# Substitutions in a minibinder against an Actinomycetes zinc finger protein

Target, a zinc finger protein from Actinomycetes: MQALIFIDLDHVHPVVDGVWHRALLDSVPDPGEDVTMLCGLTAPAGFKSRDSRDSNCVLVMCVHCDYQYRRANGIPIPPNHPALSR

Starting design, a 90-residue minibinder: GSSPSSFEGPVIRNGKRVLLFMLNEKDSEIVVKELLKNGAKTSKEYAKVFKKVIKEYKLSKADKRILEKIILLVDANEDIKVEIEFKENN

Nothing was measured in the laboratory; all structures and effects on binding are model predictions.

Step 1. P10A was predicted to bind much more tightly than the starting design. Pro10, in the binder's first strand, had rested against target Asp26, whereas Ala10 only grazed target Leu25 and Asp26. Binder Leu19 and Lys69 gained contacts with target Asp26 and Asp30, respectively, and the backbone of binder Ala76 formed a hydrogen bond to target Ser52. Removing the rigid proline ring may have let the strand and its neighbors settle more closely. This variant became the reference.

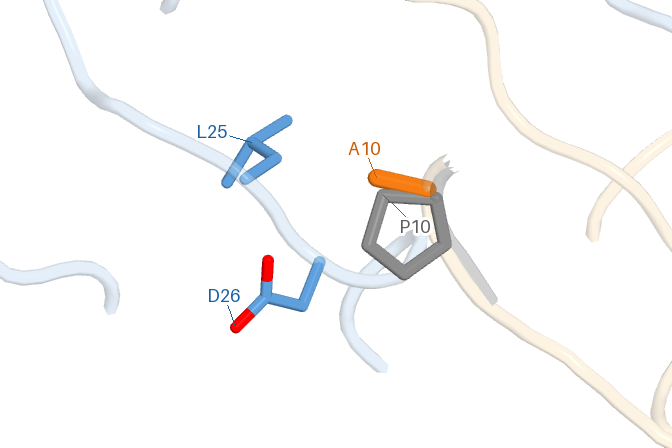
P10A beside target Leu25 and Asp26, with the old side chain in gray, the new one in orange and target residues in blue. Dashes in these pictures mark polar contacts in a single prediction; a bond that most other predictions lack is treated as absent in the text.

Step 2. L19M+E78P had a positive predicted effect. In the binder's second strand, Met19 kept the backbone hydrogen bond to target Ile7 and the contacts with Leu9, Asp26 and Ser27, and also reached target Leu25. Loop position 78 had no lasting target contact as either residue. A longer, flexible side chain may have filled the site at 19 better, or proline may have stiffened the loop. Both substitutions were carried forward.

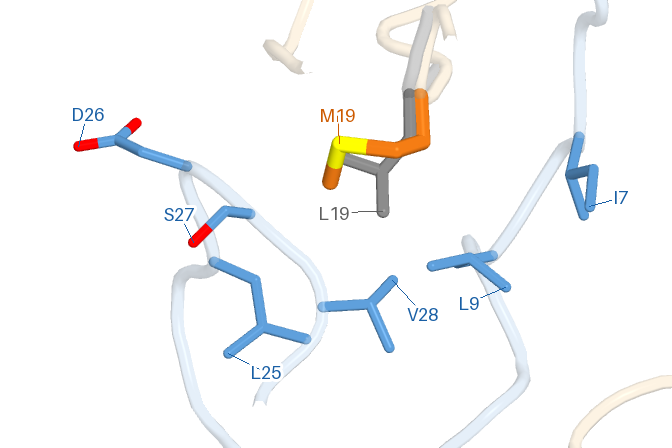
L19M with target Ile7, Leu9 and Leu25 through Val28.

Step 3. V32K left predicted binding essentially unchanged. In the first helix, Lys32 lay against target Met1 as valine had, presumably through the hydrocarbon part of its side chain. Binder Ser28 and Glu29 also came to touch Met1, without evident benefit, and the reference was retained.

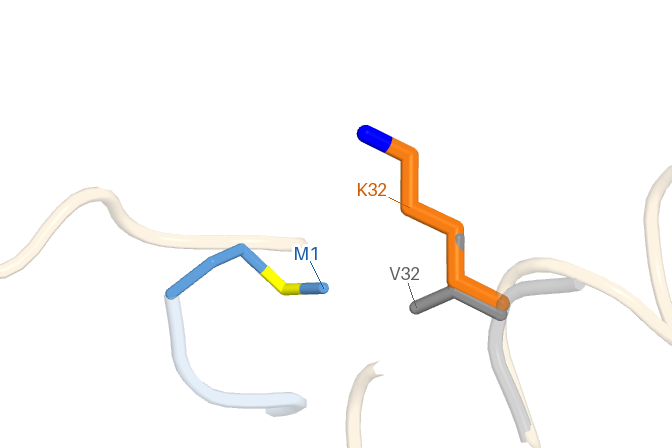
V32K next to target Met1.

Step 4. For N77L+E85R, the predicted effect was strongly negative. Binder Asn77, in a loop, had hydrogen-bonded to the backbone of target Phe47 and Ser49 and to Ser52. Leucine, whose side chain cannot form such bonds, instead leaned on target Val12 and Phe47. Arg85, in the third strand, reversed a charge but preserved the backbone pairing with target Leu4 and the contact with Phe6. Loss of the asparagine's network was the likelier cause, although neither substitution was tested alone.

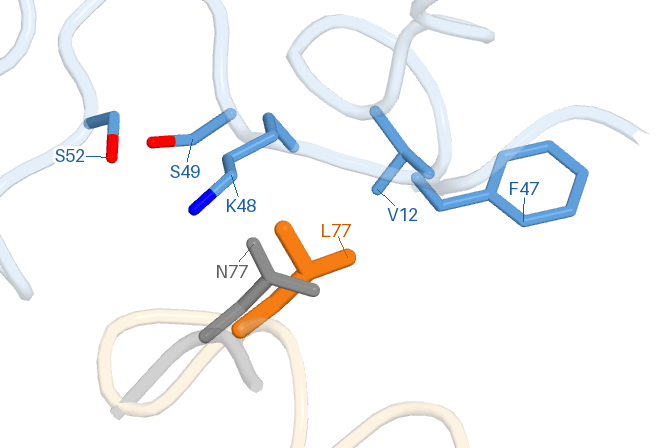
N77L among target Val12, Phe47, Lys48, Ser49 and Ser52.

Step 5. Y46K+E85D was predicted to bind about as tightly as the reference and was not adopted. Position 46, in the second helix, made no persistent target contact before or after. The shorter Asp85 kept its charge and its backbone bond to target Leu4 but no longer reached Phe6, suggesting that this side-chain contact was dispensable.

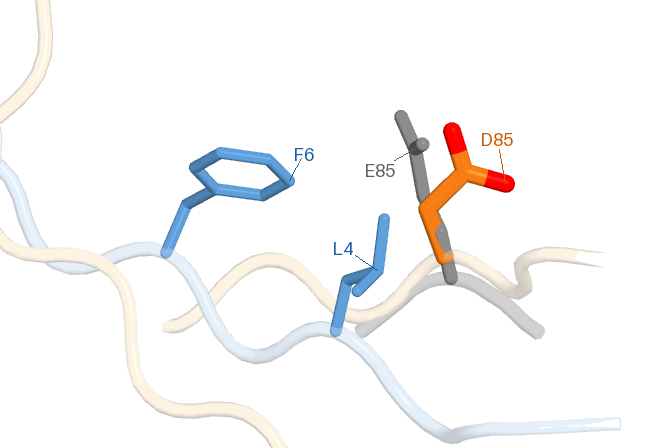
E85D near target Leu4 and Phe6.

Step 6. K69I+N77T+D79E was predicted to bind far more weakly. The variant could not be placed reliably on the target, so its contacts were unknown. In the reference, Lys69 of the third helix formed a salt bridge with target Asp30 and a hydrogen bond to the Val28 backbone, both beyond an isoleucine side chain. Binder Asn77 and Asp79 both hydrogen-bonded to target Ser49, with Asp79 close to the like-charged target Asp51. Disturbing several polar anchors at once probably accounted for the result.

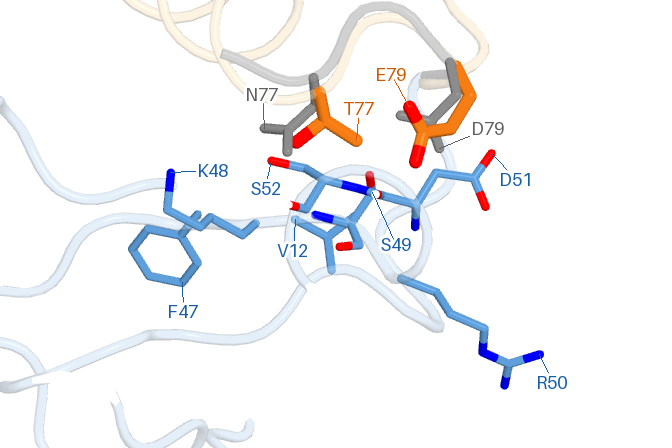
N77T and D79E, laid onto the reference pose, with target Val12 and Phe47 through Ser52.

Step 7. The predicted effect of K16Q+I84V was negative. Binder Lys16 had formed a salt bridge with target Asp8, but the neutral glutamine merely brushed Asp8 and Asp10. Val84 still met target Ile5, with one carbon fewer. The missing charge pair, looser hydrophobic packing or both could have been responsible.

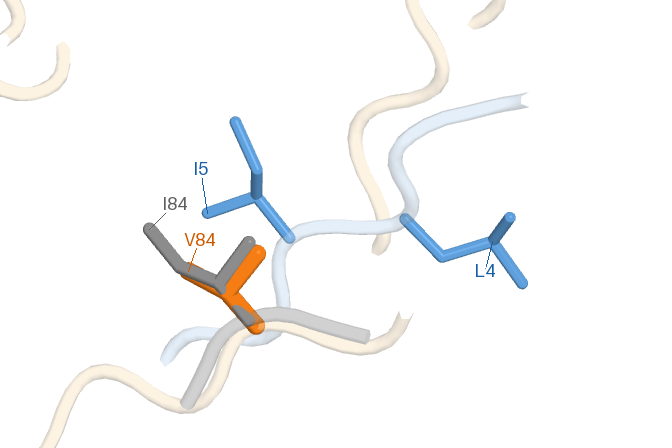
I84V beside target Leu4 and Ile5.

Step 8. E85D alone was neutral for predicted binding, and the reference stood. As in step 5, the backbone bond to target Leu4 survived while the Phe6 contact disappeared, again suggesting that strand pairing did not need a long side chain here.

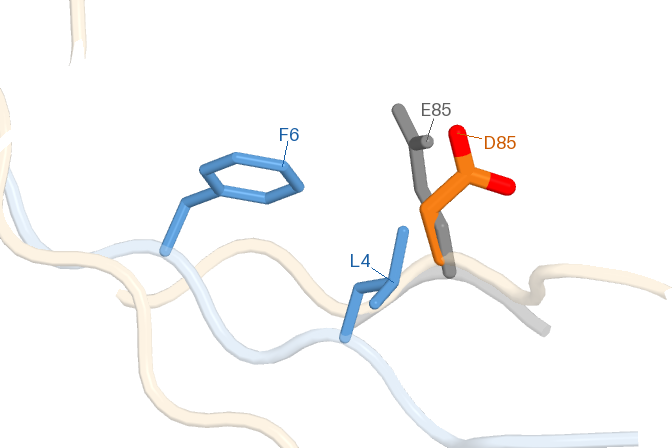
E85D with target Leu4 and Phe6.

Step 9. E8D+N24S+V32K was predicted to bind more tightly. Binder Asp8 gave up the glutamate's hydrogen bond to the target Val28 backbone and only skimmed Ser27 and Val28. Nearby, binder Ala10 gained a backbone hydrogen bond with target Asp26, a bond that proline, lacking an amide hydrogen, could not have donated. Position 24 remained in marginal contact with target Gln2, and Lys32 lay against target Met1. Since V32K alone had been neutral, the gain plausibly involved the other substitutions, perhaps through closer strand pairing. All three entered the reference.

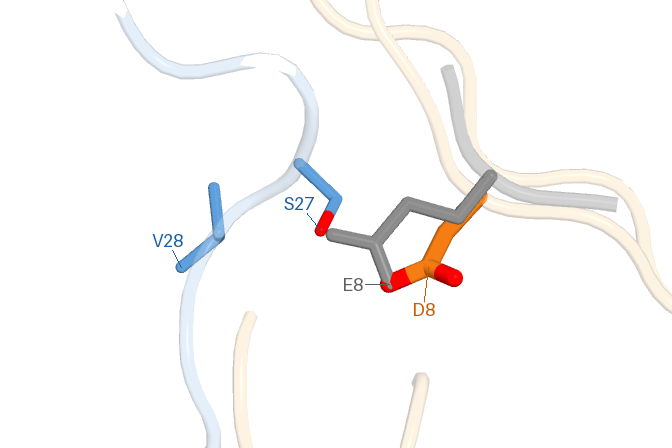
E8D near target Ser27 and Val28.

Step 10. Weaker binding was predicted for R13M+E85M. Both methionines touched target Phe6 like the residues they replaced, and position 85 stayed paired with target Leu4. Elsewhere, binder Met22 lost target Gln2 and Leu4, and binder Leu73 lost target Leu9. Two charges had been removed, but the local contacts did not explain the decline.

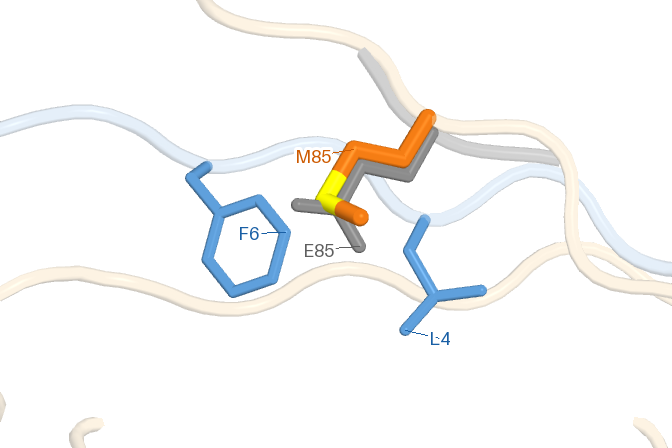
E85M alongside target Leu4 and Phe6.

Step 11. M19F+E85Q also had a negative predicted effect. Binder Phe19 reproduced the methionine's contacts with target Ile7, Leu9, Leu25, Ser27 and Val28, and Gln85 retained those with target Leu4 and Phe6. Binder Leu73, however, lost touch with target Leu9. The rigid ring may have crowded this shared hydrophobic site, or the loss of negative charge at 85 may have mattered.

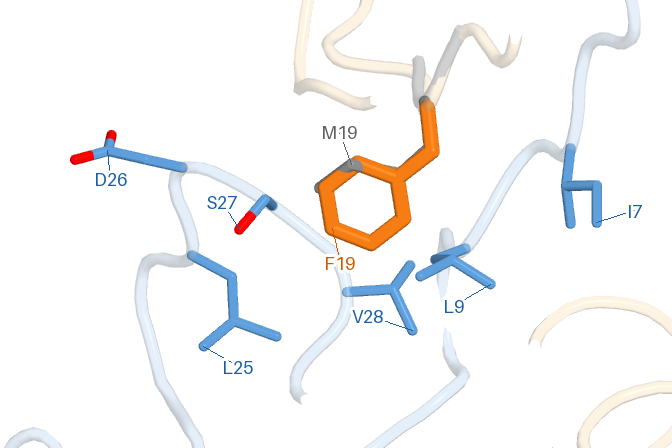
M19F with target Ile7, Leu9 and Leu25 through Val28.

Step 12. With M22K+K32I+I80A, much weaker binding was predicted. Binder Ile80 had covered target Ile7 and Val12, whereas alanine made only a glancing contact with His11. Lys22 still met target Gln2 and Leu4 but brought a charge beside that leucine, and Ile32 added target Ala3 to its Met1 contact. Binder Leu73 picked up Ile7 and Val12, apparently without compensating. Lost hydrophobic bulk at 80 was a plausible cause, though it was not isolated.

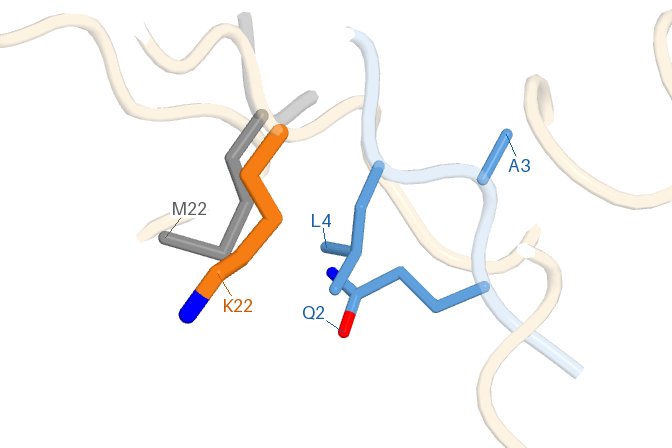
M22K beside target Gln2, Ala3 and Leu4.

Step 13. I80L+E85D made no appreciable difference to predicted binding and was not kept. Binder Leu80 remained against target Ile7 and exchanged Val12 for Leu9, while Asp85 again held Leu4 without reaching Phe6. A hydrophobic side chain of equal size appeared sufficient at 80.

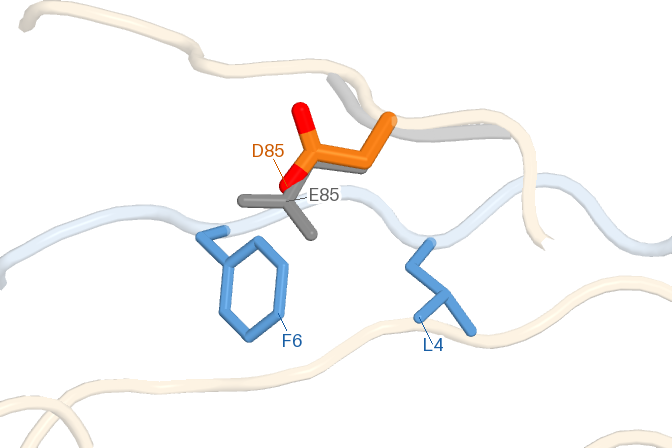
E85D next to target Leu4 and Phe6.

Step 14. Predicted binding for Y46K+I80L was similar to that of the reference, which stayed in place. Lys46 again had no stable target contact. Leu80 this time only brushed target Ile7, Asp8, Leu9 and Val12, so its exact fit seemed to matter little.

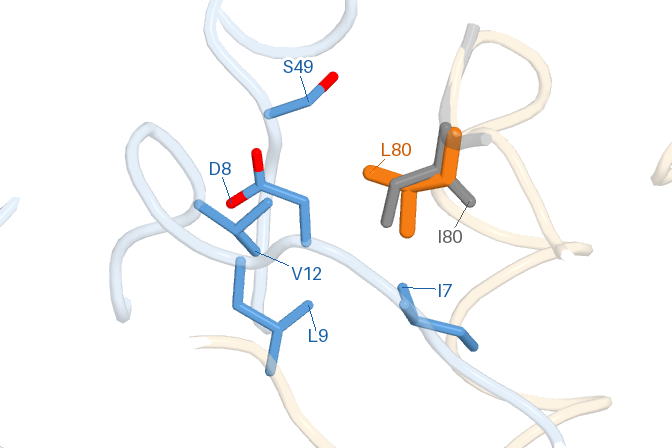
I80L among target Ile7, Asp8, Leu9, Val12 and Ser49.

Step 15. E85D, tested alone on the current reference, again had a negligible predicted effect and was not adopted. Binder Asp85 kept the backbone bond to target Leu4 and dropped the Phe6 contact, as before.

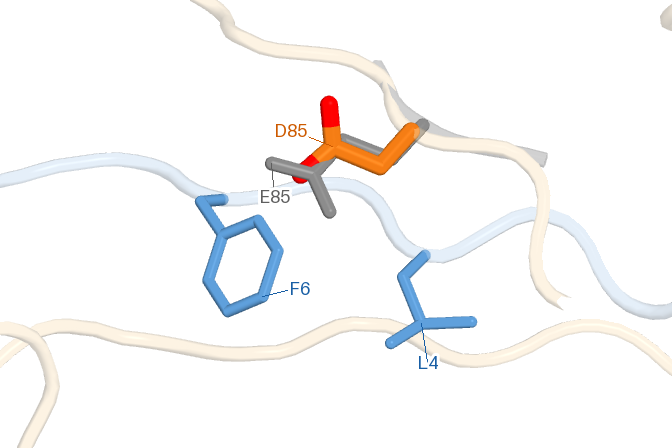
E85D in relation to target Leu4 and Phe6.

Step 16. L20Y was predicted to bind far more weakly. Tyr20, in the second strand, lay against target Leu4 and Phe6 just as leucine had. However, binder Lys16, Arg65 and Leu73 lost packing with target Asp8, Asp30 and Leu9, respectively. The larger, more polar ring may have fitted poorly between the two hydrophobic side chains and shifted the wider interface.

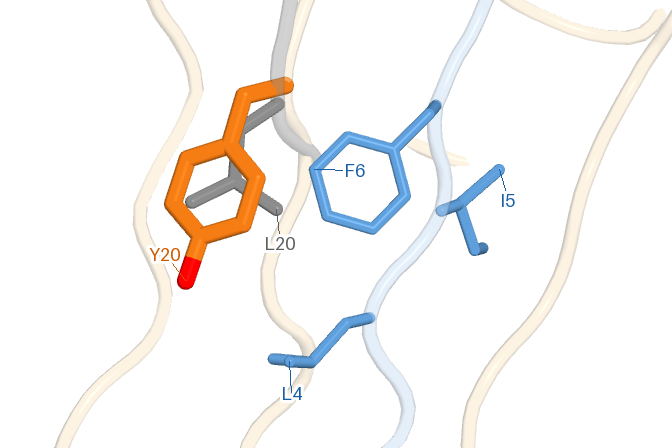
L20Y with target Leu4, Ile5 and Phe6.

Step 17. The predicted effect of N14G was neutral, and the reference was retained. Neither residue at this binder loop position made sustained contact with the target, consistent with the lack of change.

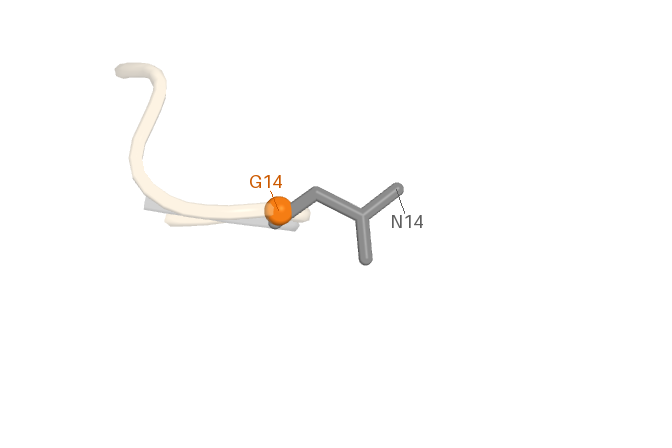
N14G, with no target residue close enough to be drawn.

The best design was that of step 9, carrying E8D+P10A+L19M+N24S+V32K+E78P. It was predicted to bind much more tightly than the start, with a confidently modelled interface.

Final design: GSSPSSFDGAVIRNGKRVMLFMLSEKDSEIVKKELLKNGAKTSKEYAKVFKKVIKEYKLSKADKRILEKIILLVDANPDIKVEIEFKENN

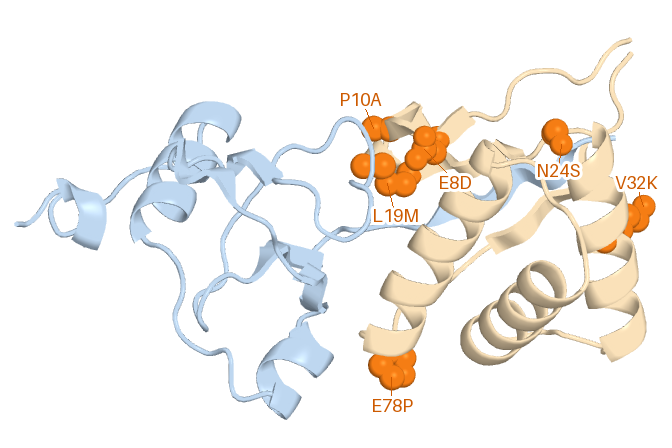
The final complex, with the target in pale blue, the binder in pale orange and side chains that differ from the start as orange spheres.

Overall, the predictions favored a binder that paired with the target's Gln2–Ile7 strand from both sides, through the backbones of binder residues 19, 21 and 23 and of 83, 85 and 87. Hydrophobic side chains covered this strand and its surroundings: flexible Met19, Leu20 against target Leu4 and Phe6, Phe21 and Ile84 against target Ile5, and isoleucine or leucine at 80 near target Ile7. Alanine was clearly preferred to proline at 10, beside target Asp26.

Around this core, the favored design paired binder Lys16 with target Asp8, Arg17 with Asp26, and Arg65 and Lys69 with Asp30, while binder Asn77 hydrogen-bonded to target Phe47, Ser49 and Ser52. Positions 14, 32 and 46 tolerated change, and 85 accepted either acidic residue. The clearest substitutions to avoid were proline at 10 and tyrosine at 20. Phenylalanine at 19, lysine at 22, alanine at 80, a non-acidic residue at 85, and replacement of Arg13, Lys16, Lys69 or Asn77 all accompanied weaker predicted binding, but only in combination with other substitutions, so their individual costs remained uncertain.